# Designing an antibody against a NEDD8 family protein

The target is a NEDD8 family protein: MQIKVKTLTGRDMPLDVEPQDKIIRIKEMMEEKEGISPAQQRLIFNGSQLNDDQTVQEAGIQAGASLHLVLTLRGGN

The starting antibody Fv, numbered sequentially along each chain, is: VH: QVQLQESGPGLVKPSETLSLTCSVSGASIDVYFDIWIRQPAGKGLEWIGRFFYDGDTNYNPSLRSRVTMSVDTSKNQFSLKLTSVTAADTAVYYCARHVLPEDSDGIKDYWGQGTLVTVSS VL: DIQMTQSPATLSASVGDRVSITCRASQSVGNYLAWYQQKPGKAPKLLIYKGSSLQSGVPSRFSGSGSGSEFTLTISSLQPDDFAIYYCQQSLNNPYTFGQGTKVEIK

The two are predicted to dock like this:
């Protein structure tokens, strides 16, 4: 299914994901496109930060969903 | 400690514009949403809209043609404008900030005290 | 719009009672469901987020359960401080609608 990830520059990045994919996979796909390591990424959906270990299905993400990509303010840990 | 306070006129004439400002003290370095919610007297809560700190906005579709939110990050303030008001817009208006901490999946939930806005001749 | 329907509208109970409030969504909201408490003249206070996660600083007598289209807020032993109006809110689809509220009163 196709979703959109909105970057800090305002660009919508379309991604193809499956319900069983974990959120960390979305961050890896964004690394491939934008060069930002997953450790520096925060994904926000419906007012909540998503955990890496959640699946797309567990997070309630459906086709046409819009996620925000935000960089960590403190860097990784 | 984060604190929010609404300010603006308590009385607005029909067909005019309702304008409110939320002042936030105790600025956060985390990601946050700025939110407006209203409650007519003796009634339930209605979500008006939110402003993500990066500029992205979402408005309640029933109000979208009349509502504008704006943010002044240098003053740590955010504002609501609602045009062409009627008596149906009389309510207590709340501002809120939901902060998303980097180290949890939770929310730090901060609200103003609420301000009554009456739409009357 | 997703309609959120709470029951009962009013709940009369005694201190120490176990009480439950139900919230039903007109379509599935996954776990994007929050519970708020509101006392007269005050702003709402978040109790439960993501259906069952307890907000920091909220007493453990509060719990949330359910997913999809039916959710329950439970107070295991009602205290005097718990007399208030309770609202559910879905946050899956804009507009992020609230239930109509449940008033919990002293019997």
């Amino acid at each position: 299914m196709q979703i959109k990830v909105k970057t800090l520059t305002g660009r919508d990045m379309p991604l193809d994901v499956e319900p069983q994919d974990k959120i960390i996979r979305i961050k890896e796909m964004m690394e491939e496109k934008e060069g930002i390591s997953p450790a520096q990424q925060r994904l926000i959906f419906n007012g909540s930060q998503l955990n890496d270990d959640q699946t797309v299905q567990e997070a309630g993400i459906q086709a046409g969903a819009s996620l925000h990509l935000v960089l960590t303010l403190r860097g990784g840990n | 400690q984060v604190q929010l306070q609404e300010s603006g006129p308590g009385l607005v004439k029909p067909s005019e514009t309702l304008s409110l400002t939320c002042s936030v003290s105790g600025a956060s370095i985390d990601v946050y949403f700025d939110i407006w919610i209203r409650q007519p007297a003796g009634k339930g809560l209605e979500w008006i809209g939110r402003f993500f700190y990066d500029g992205d906005t979402n408005y309640n579709p029933s109000l979208r043609s009349r509502v504008t939110m704006s943010v002044d990050t240098s003053k740590n303030q955010f504002s609501l404008k609602l045009t062409s008001v009627t008596a149906a817009d009389t309510a207590v208006y709340y501002c809120a900030r939901h902060v998303l901490p980097e180290d949890s999946d939770g929310i730090k939930d901060y609200w103003g005290q609420g301000t009554l806005v009456t739409v009357s001749s | 719009d997703i309609q959120m329907t709470q029951s009962p509208a009013t709940l009369s109970a005694s201190v120490g009672d176990r009480v439950s409030i139900t919230c039903r969504a007109s379509q599935s909201v996954g776990n994007y469901l929050a519970w708020y408490q509101q006392k007269p003249g005050k702003a709402p206070k978040l109790l439960i987020y993501k259906g069952s996660s307890l907000q920091s600083g909220v007493p453990s007598r509060f719990s949330g359960s359910g997913s999809g289209s039916e959710f329950t807020l439970t107070i295991s032993s009602l205290q005097p401080d718990d007399f208030a109006i309770y609202y559910c809110q879905q946050s899956l689809n804009n507009p992020y609608t609230f239930g109509q509220g449940t008033k919990v009163e002293i019997k």

Every structure and binding effect here is a computed prediction, with no experimental measurement behind it.

## 1. Light-chain S91G

We begin in CDR-L3, where light-chain S91 makes a backbone hydrogen bond to N46 in a target loop. With glycine there, the modelled interaction stays about the same, so the starting design remains the current lead. G91 only grazes target N46, which suggests that the bond contributes little.

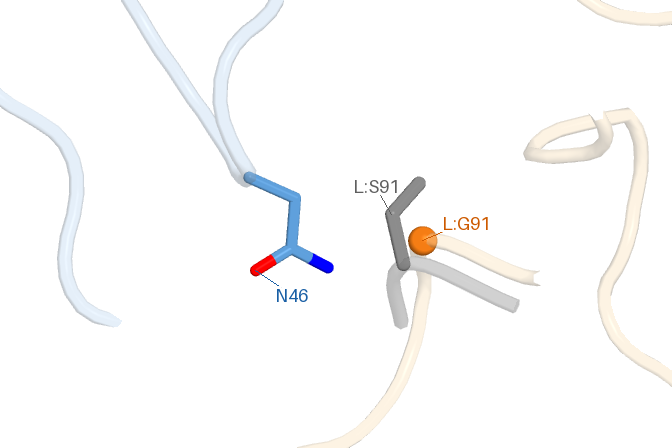
Light-chain S91G beside target N46, with the old side chain in gray, the new one in orange and target residues in blue. Dashes in these pictures mark polar contacts in a single prediction; a bond that most other predictions lack is treated as absent in the text.

## 2. Heavy-chain D105I

Now to CDR-H3, where heavy-chain D105 just brushes target Q49 and N51. Swapping in isoleucine leaves the modelled interaction essentially unchanged. I105 does rest against target N51, but a hydrophobic side chain probably gains little from so polar a partner.

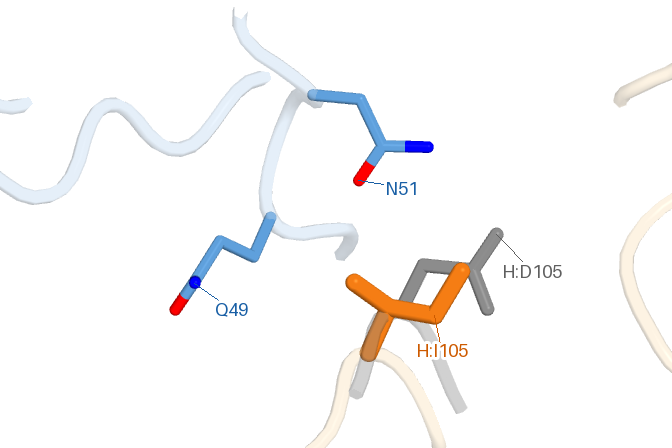
Heavy-chain D105I with target Q49 and N51.

## 3. Light-chain L92N

Back in CDR-L3, light-chain L92 hydrogen-bonds to target N46 through its backbone. We make it asparagine, and the modelled interaction gets stronger. This mutant becomes the current lead.

N92 can now use its side chain to bond with target N46. Amides both donate and accept hydrogen bonds, so this pairing is a likely source of the gain. Elsewhere, heavy-chain L100 settles against target S48, while heavy-chain E102 loses its bond to the backbone of target R74.

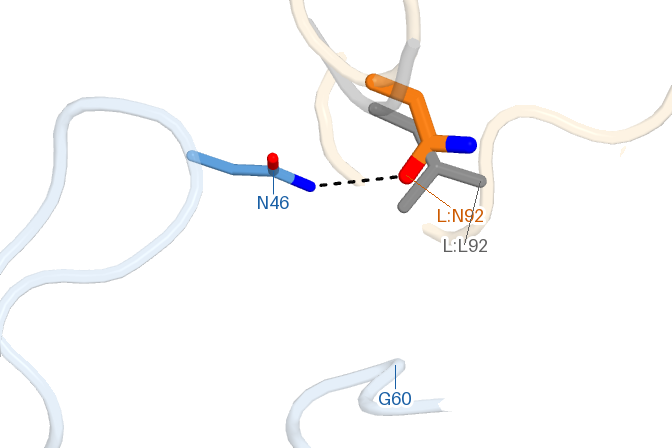
Light-chain L92N with target N46 and G60.

## 4. Light-chain S91G

With N92 beside it, light-chain S91 has only a glancing contact with target N46. Changing it to glycine makes no real difference to the modelled interaction. The contact remains faint, so the serine side chain appears dispensable.

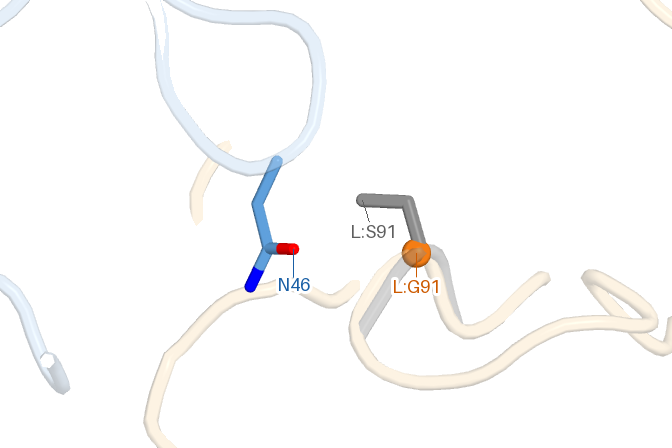
Light-chain S91G next to target N46.

## 5. Heavy-chain Y53F

In CDR-H2, heavy-chain Y53 leans on V70 in a target strand. What happens when phenylalanine takes away the hydroxyl? The modelled interaction holds steady, and we keep the current lead. F53 still lies against target V70, so the ring seems sufficient. Heavy-chain E102 also recovers its bond to the target R74 backbone, without evident benefit.

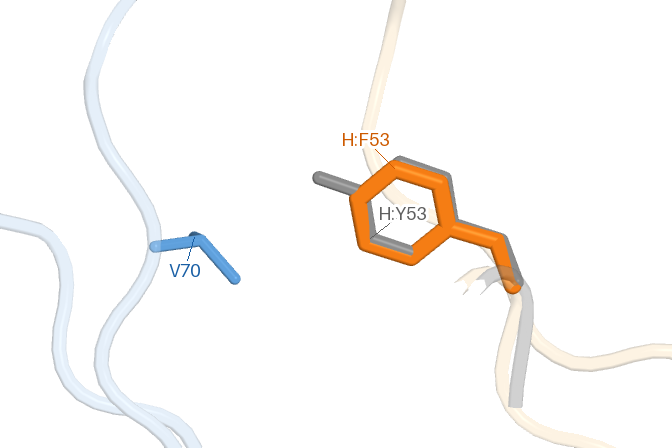
Heavy-chain Y53F with target V70.

## 6. Heavy-chain F33G and light-chain Y32D

This mutant replaces an aromatic residue on each chain. Heavy-chain F33, in CDR-H1, covers target I44 and G47. Light-chain Y32, in CDR-L1, sits against target F45, N46 and A59 and hydrogen-bonds to the A59 backbone.

The modelled interaction gets far weaker, and both edits are dropped. No reliable bound arrangement emerges, so we cannot read new contacts. Glycine presumably leaves a hollow, while aspartate puts a short, charged group where a broad ring was. We cannot say which costs more.

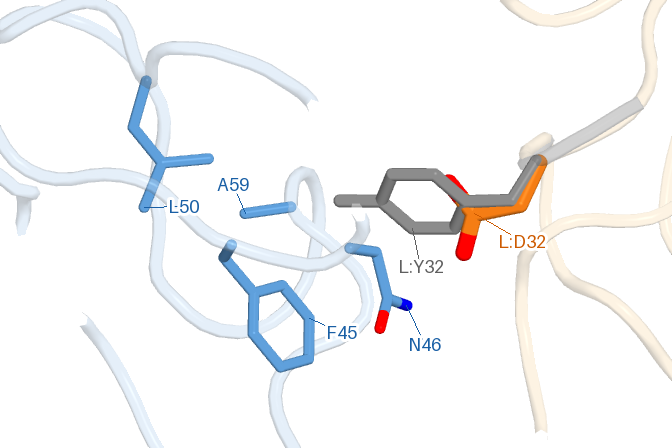
Light-chain Y32D, laid onto the earlier design's pose, with target F45, N46, L50 and A59.

## 7. Heavy-chain R50S

Heavy-chain R50, in CDR-H2, skims target N46 and G47. Shortening it to serine leaves the modelled interaction about where it was. S50 has no lasting contact with the target, so the arginine's reach and charge apparently add little.

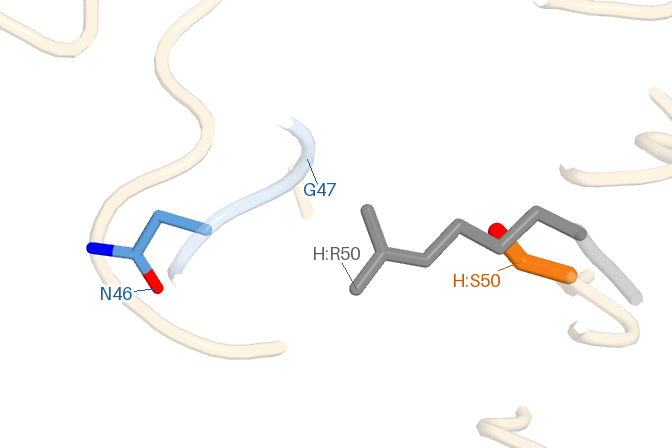
Heavy-chain R50S with target N46 and G47.

## 8. Heavy-chain F52I and E102T

In CDR-H2, heavy-chain F52 rests on target H68 and V70. In CDR-H3, heavy-chain E102 lies along target R42, T72, L73 and R74, hydrogen-bonding to T72 and the L73 backbone. We put in isoleucine and threonine, respectively.

The result is a far weaker modelled interaction, and the mutant is set aside. Its placement on the target is too uncertain to describe. Isoleucine lacks a flat ring, and threonine lacks glutamate's length and its negative charge near the target's arginines. Either loss, or both, could be responsible.

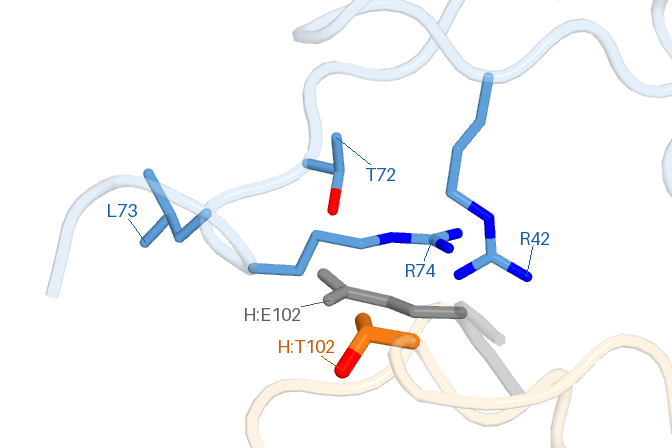
Heavy-chain E102T with target R42, T72, L73 and R74.

## 9. Heavy-chain Y53F and light-chain S91G

Here we combine edits at heavy-chain Y53, which contacts target V70, and light-chain S91, at the fringe of target N46. The modelled interaction is again about level. Both contacts persist and heavy-chain E102 regains its bond to the target R74 backbone, but these individually neutral edits seem to offer nothing extra together.

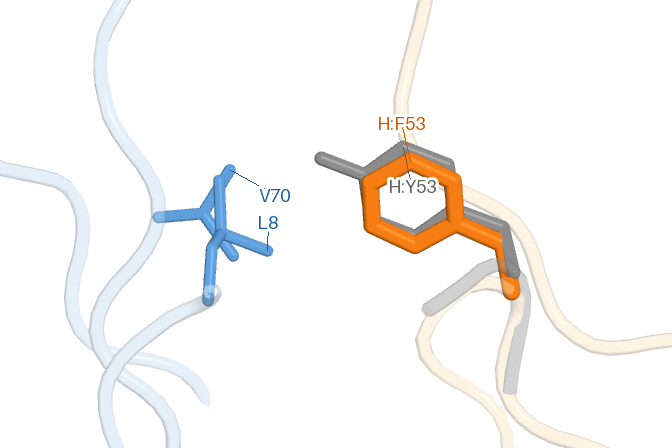
Heavy-chain Y53F with target L8 and V70.

## 10. Heavy-chain R50N

We return to heavy-chain R50 and its light touch on target N46 and G47, this time with asparagine. Little changes in the modelled interaction, and the current lead stands. Like serine, N50 makes no consistent target contact, supporting a minor role for this position. The bond from heavy-chain E102 to the target R74 backbone reappears here too.

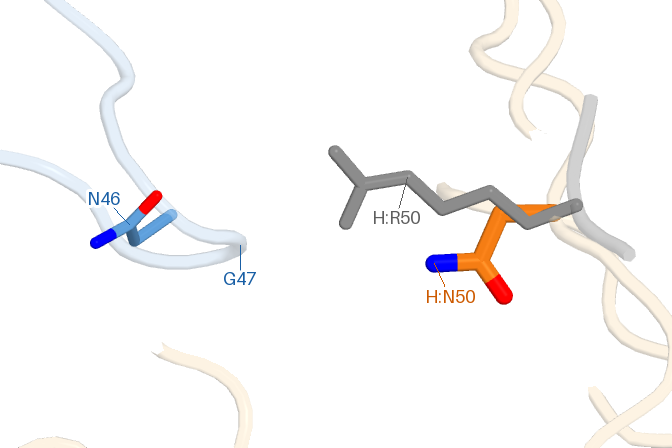
Heavy-chain R50N with target N46 and G47.

## 11. Light-chain S91G and P95I

Both edits fall in CDR-L3, where light-chain S91 grazes target N46 and light-chain P95 has no regular target contact. Together they make the modelled interaction stronger, and both go into the current lead.

G91 still only brushes the target, and I95 makes no stable contact. Look instead between them: light-chain N93 and N94 gain backbone hydrogen bonds to target N46. Heavy-chain E102 also bonds to the target R74 backbone again. Removing proline's constraint may let CDR-L3 reshape around target N46. Since S91G alone was neutral, P95I seems to be needed, though we have not seen whether it works without the glycine.

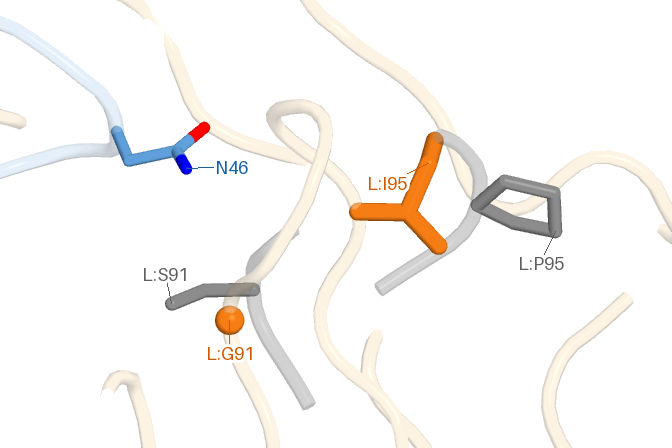
Light-chain S91G and P95I with target N46.

## 12. Heavy-chain Y53F

In the current lead, heavy-chain Y53 only skirts target L8 and V70. With phenylalanine, the modelled interaction gets neither stronger nor weaker, so tyrosine stays. F53 sits more snugly on target V70, and heavy-chain D56 gains a hydrogen bond to target H68. These contacts do not explain the flat result.

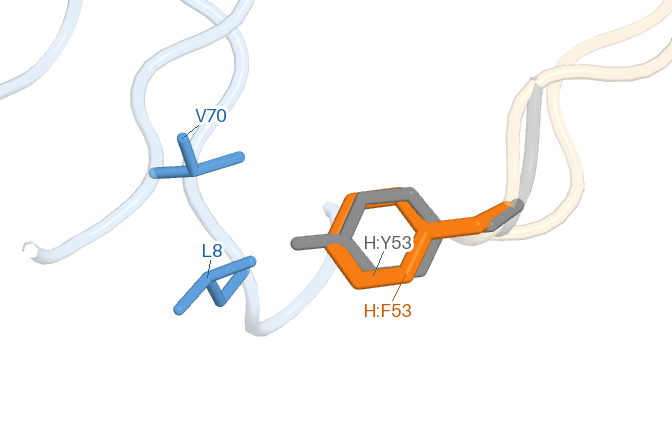
Heavy-chain Y53F near target L8 and V70.

## 13. Light-chain G30Y

Light-chain G30, in CDR-L1, has no side chain and no persistent target contact. Put a tyrosine there, and the modelled interaction gets stronger. We carry this mutant forward as the current lead.

Y30 lies against target G60 and hydrogen-bonds to target Q62. A glycine leaves the target's backbone open to a flat ring, and tyrosine's hydroxyl suits a neighbouring amide. This added surface probably explains the gain, which comes even though heavy-chain E102 loses its bond to the target R74 backbone.

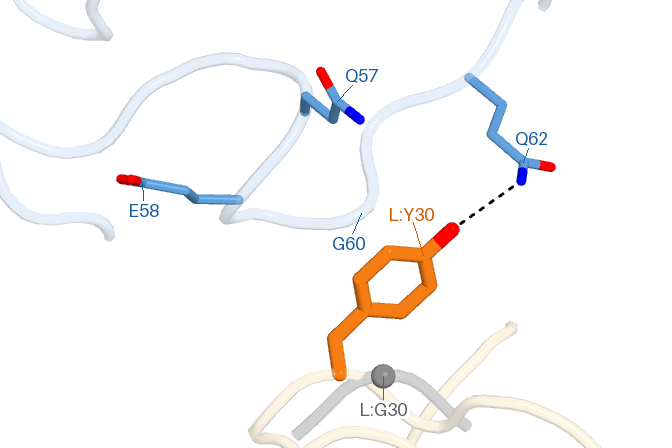
Light-chain G30Y with target Q57, E58, G60 and Q62.

## 14. Heavy-chain D54S and D103Y

Heavy-chain D54, in CDR-H2, hydrogen-bonds to target H68, while heavy-chain D103, in CDR-H3, makes no sustained contact. With serine and tyrosine in their places, the modelled interaction is much the same, and neither edit is kept.

S54 only brushes target L8 and H68, and Y103 finds no partner. Heavy-chain D56 gains a salt bridge with target K6, while heavy-chain F52 loses contact with target I44. The gains and losses may simply cancel.

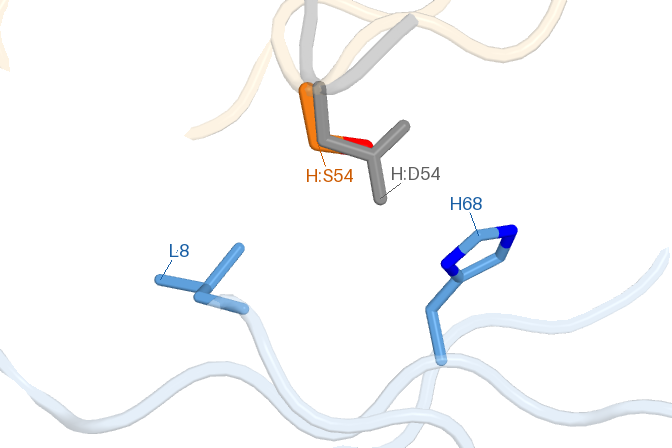
Heavy-chain D54S with target L8 and H68.

## 15. Light-chain Y32Q and N93Q

Light-chain Y32 rests on target N46 and A59 and hydrogen-bonds to the A59 backbone. Light-chain N93 bonds to target N46 through its own backbone. When both become glutamine, the modelled interaction gets much weaker, and we stay with the current lead.

Q93 keeps the backbone bond, but Q32 loses its hydrogen bond and only skims target N46, S48 and A59. That points toward the missing tyrosine and fits the mutant containing Y32D, although neither mutant isolates this position.

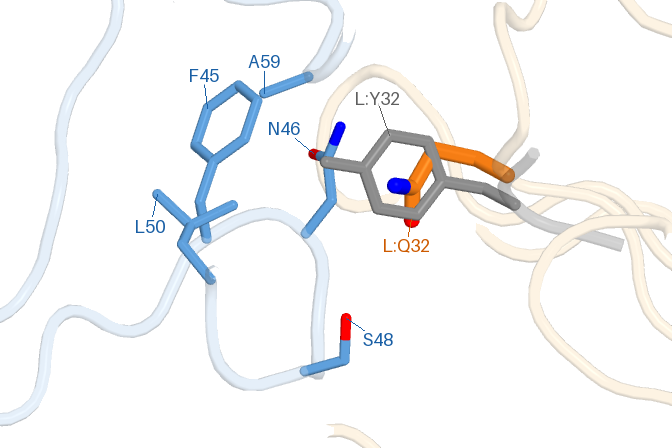
Light-chain Y32Q with target F45, N46, S48, L50 and A59.

## 16. Heavy-chain P101L and light-chain Y30S

Heavy-chain P101, in CDR-H3, makes a backbone hydrogen bond to target R42, and light-chain Y30 engages target G60 and Q62. They become leucine and serine, respectively. The modelled interaction gets weaker, so both edits are discarded.

L101 keeps the bond to target R42 and adds a backbone bond to target Q49. S30, however, scarcely reaches target G60 and loses Q62. Undoing the tyrosine's contacts is the likelier cause, though the leucine could also contribute.

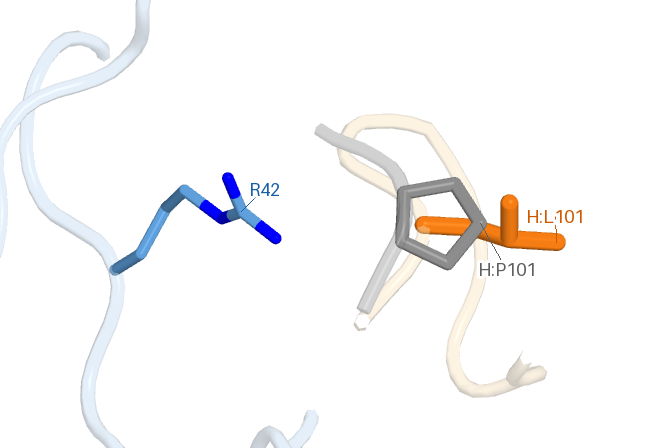
Heavy-chain P101L with target R42.

## What this target wants

The best design is mutant 13, carrying light-chain G30Y, S91G, L92N and P95I. Its modelled interaction is far stronger than at the start, and its interface is predicted with confidence.

Its sequence is: VH: QVQLQESGPGLVKPSETLSLTCSVSGASIDVYFDIWIRQPAGKGLEWIGRFFYDGDTNYNPSLRSRVTMSVDTSKNQFSLKLTSVTAADTAVYYCARHVLPEDSDGIKDYWGQGTLVTVSS VL: DIQMTQSPATLSASVGDRVSITCRASQSVYNYLAWYQQKPGKAPKLLIYKGSSLQSGVPSRFSGSGSGSEFTLTISSLQPDDFAIYYCQQGNNNIYTFGQGTKVEIK

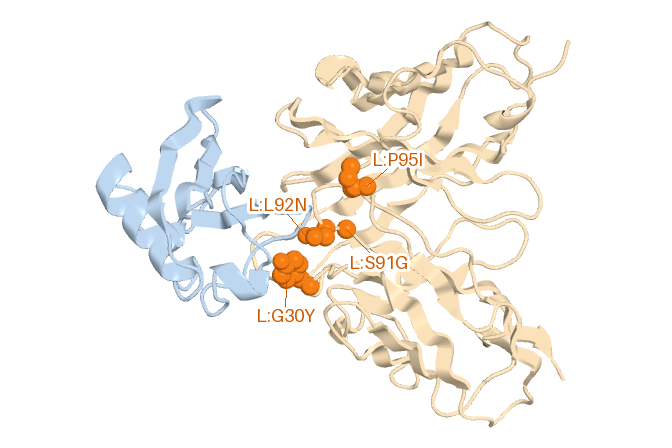
The whole final complex, with the target in pale blue, the binder in pale orange and side chains that differ from the start as orange spheres.

The predictions favor polar partners around target N46: asparagine at light-chain 92, and a CDR-L3 shape, reached with G91 and I95, that presents the backbone of light-chain N93 and N94. They also favor tyrosines at light-chain 30 and 32, offering rings and hydrogen bonds to target G60 and Q62, and to target A59, respectively.

The target's I44, H68 and V70 face is covered by hydrophobic heavy-chain V31, F33, F52 and L100, with heavy-chain D54 bonding to H68. The backbone of heavy-chain L100 and P101 holds target R42, while the long, acidic heavy-chain E102 reaches target R42, T72 and L73.

The predictions argue against shrinking heavy-chain F33, F52 or E102, or either of those light-chain tyrosines, though that evidence comes from paired edits. They show little to gain from the substitutions tried at heavy-chain 50, 53, 54, 103 and 105.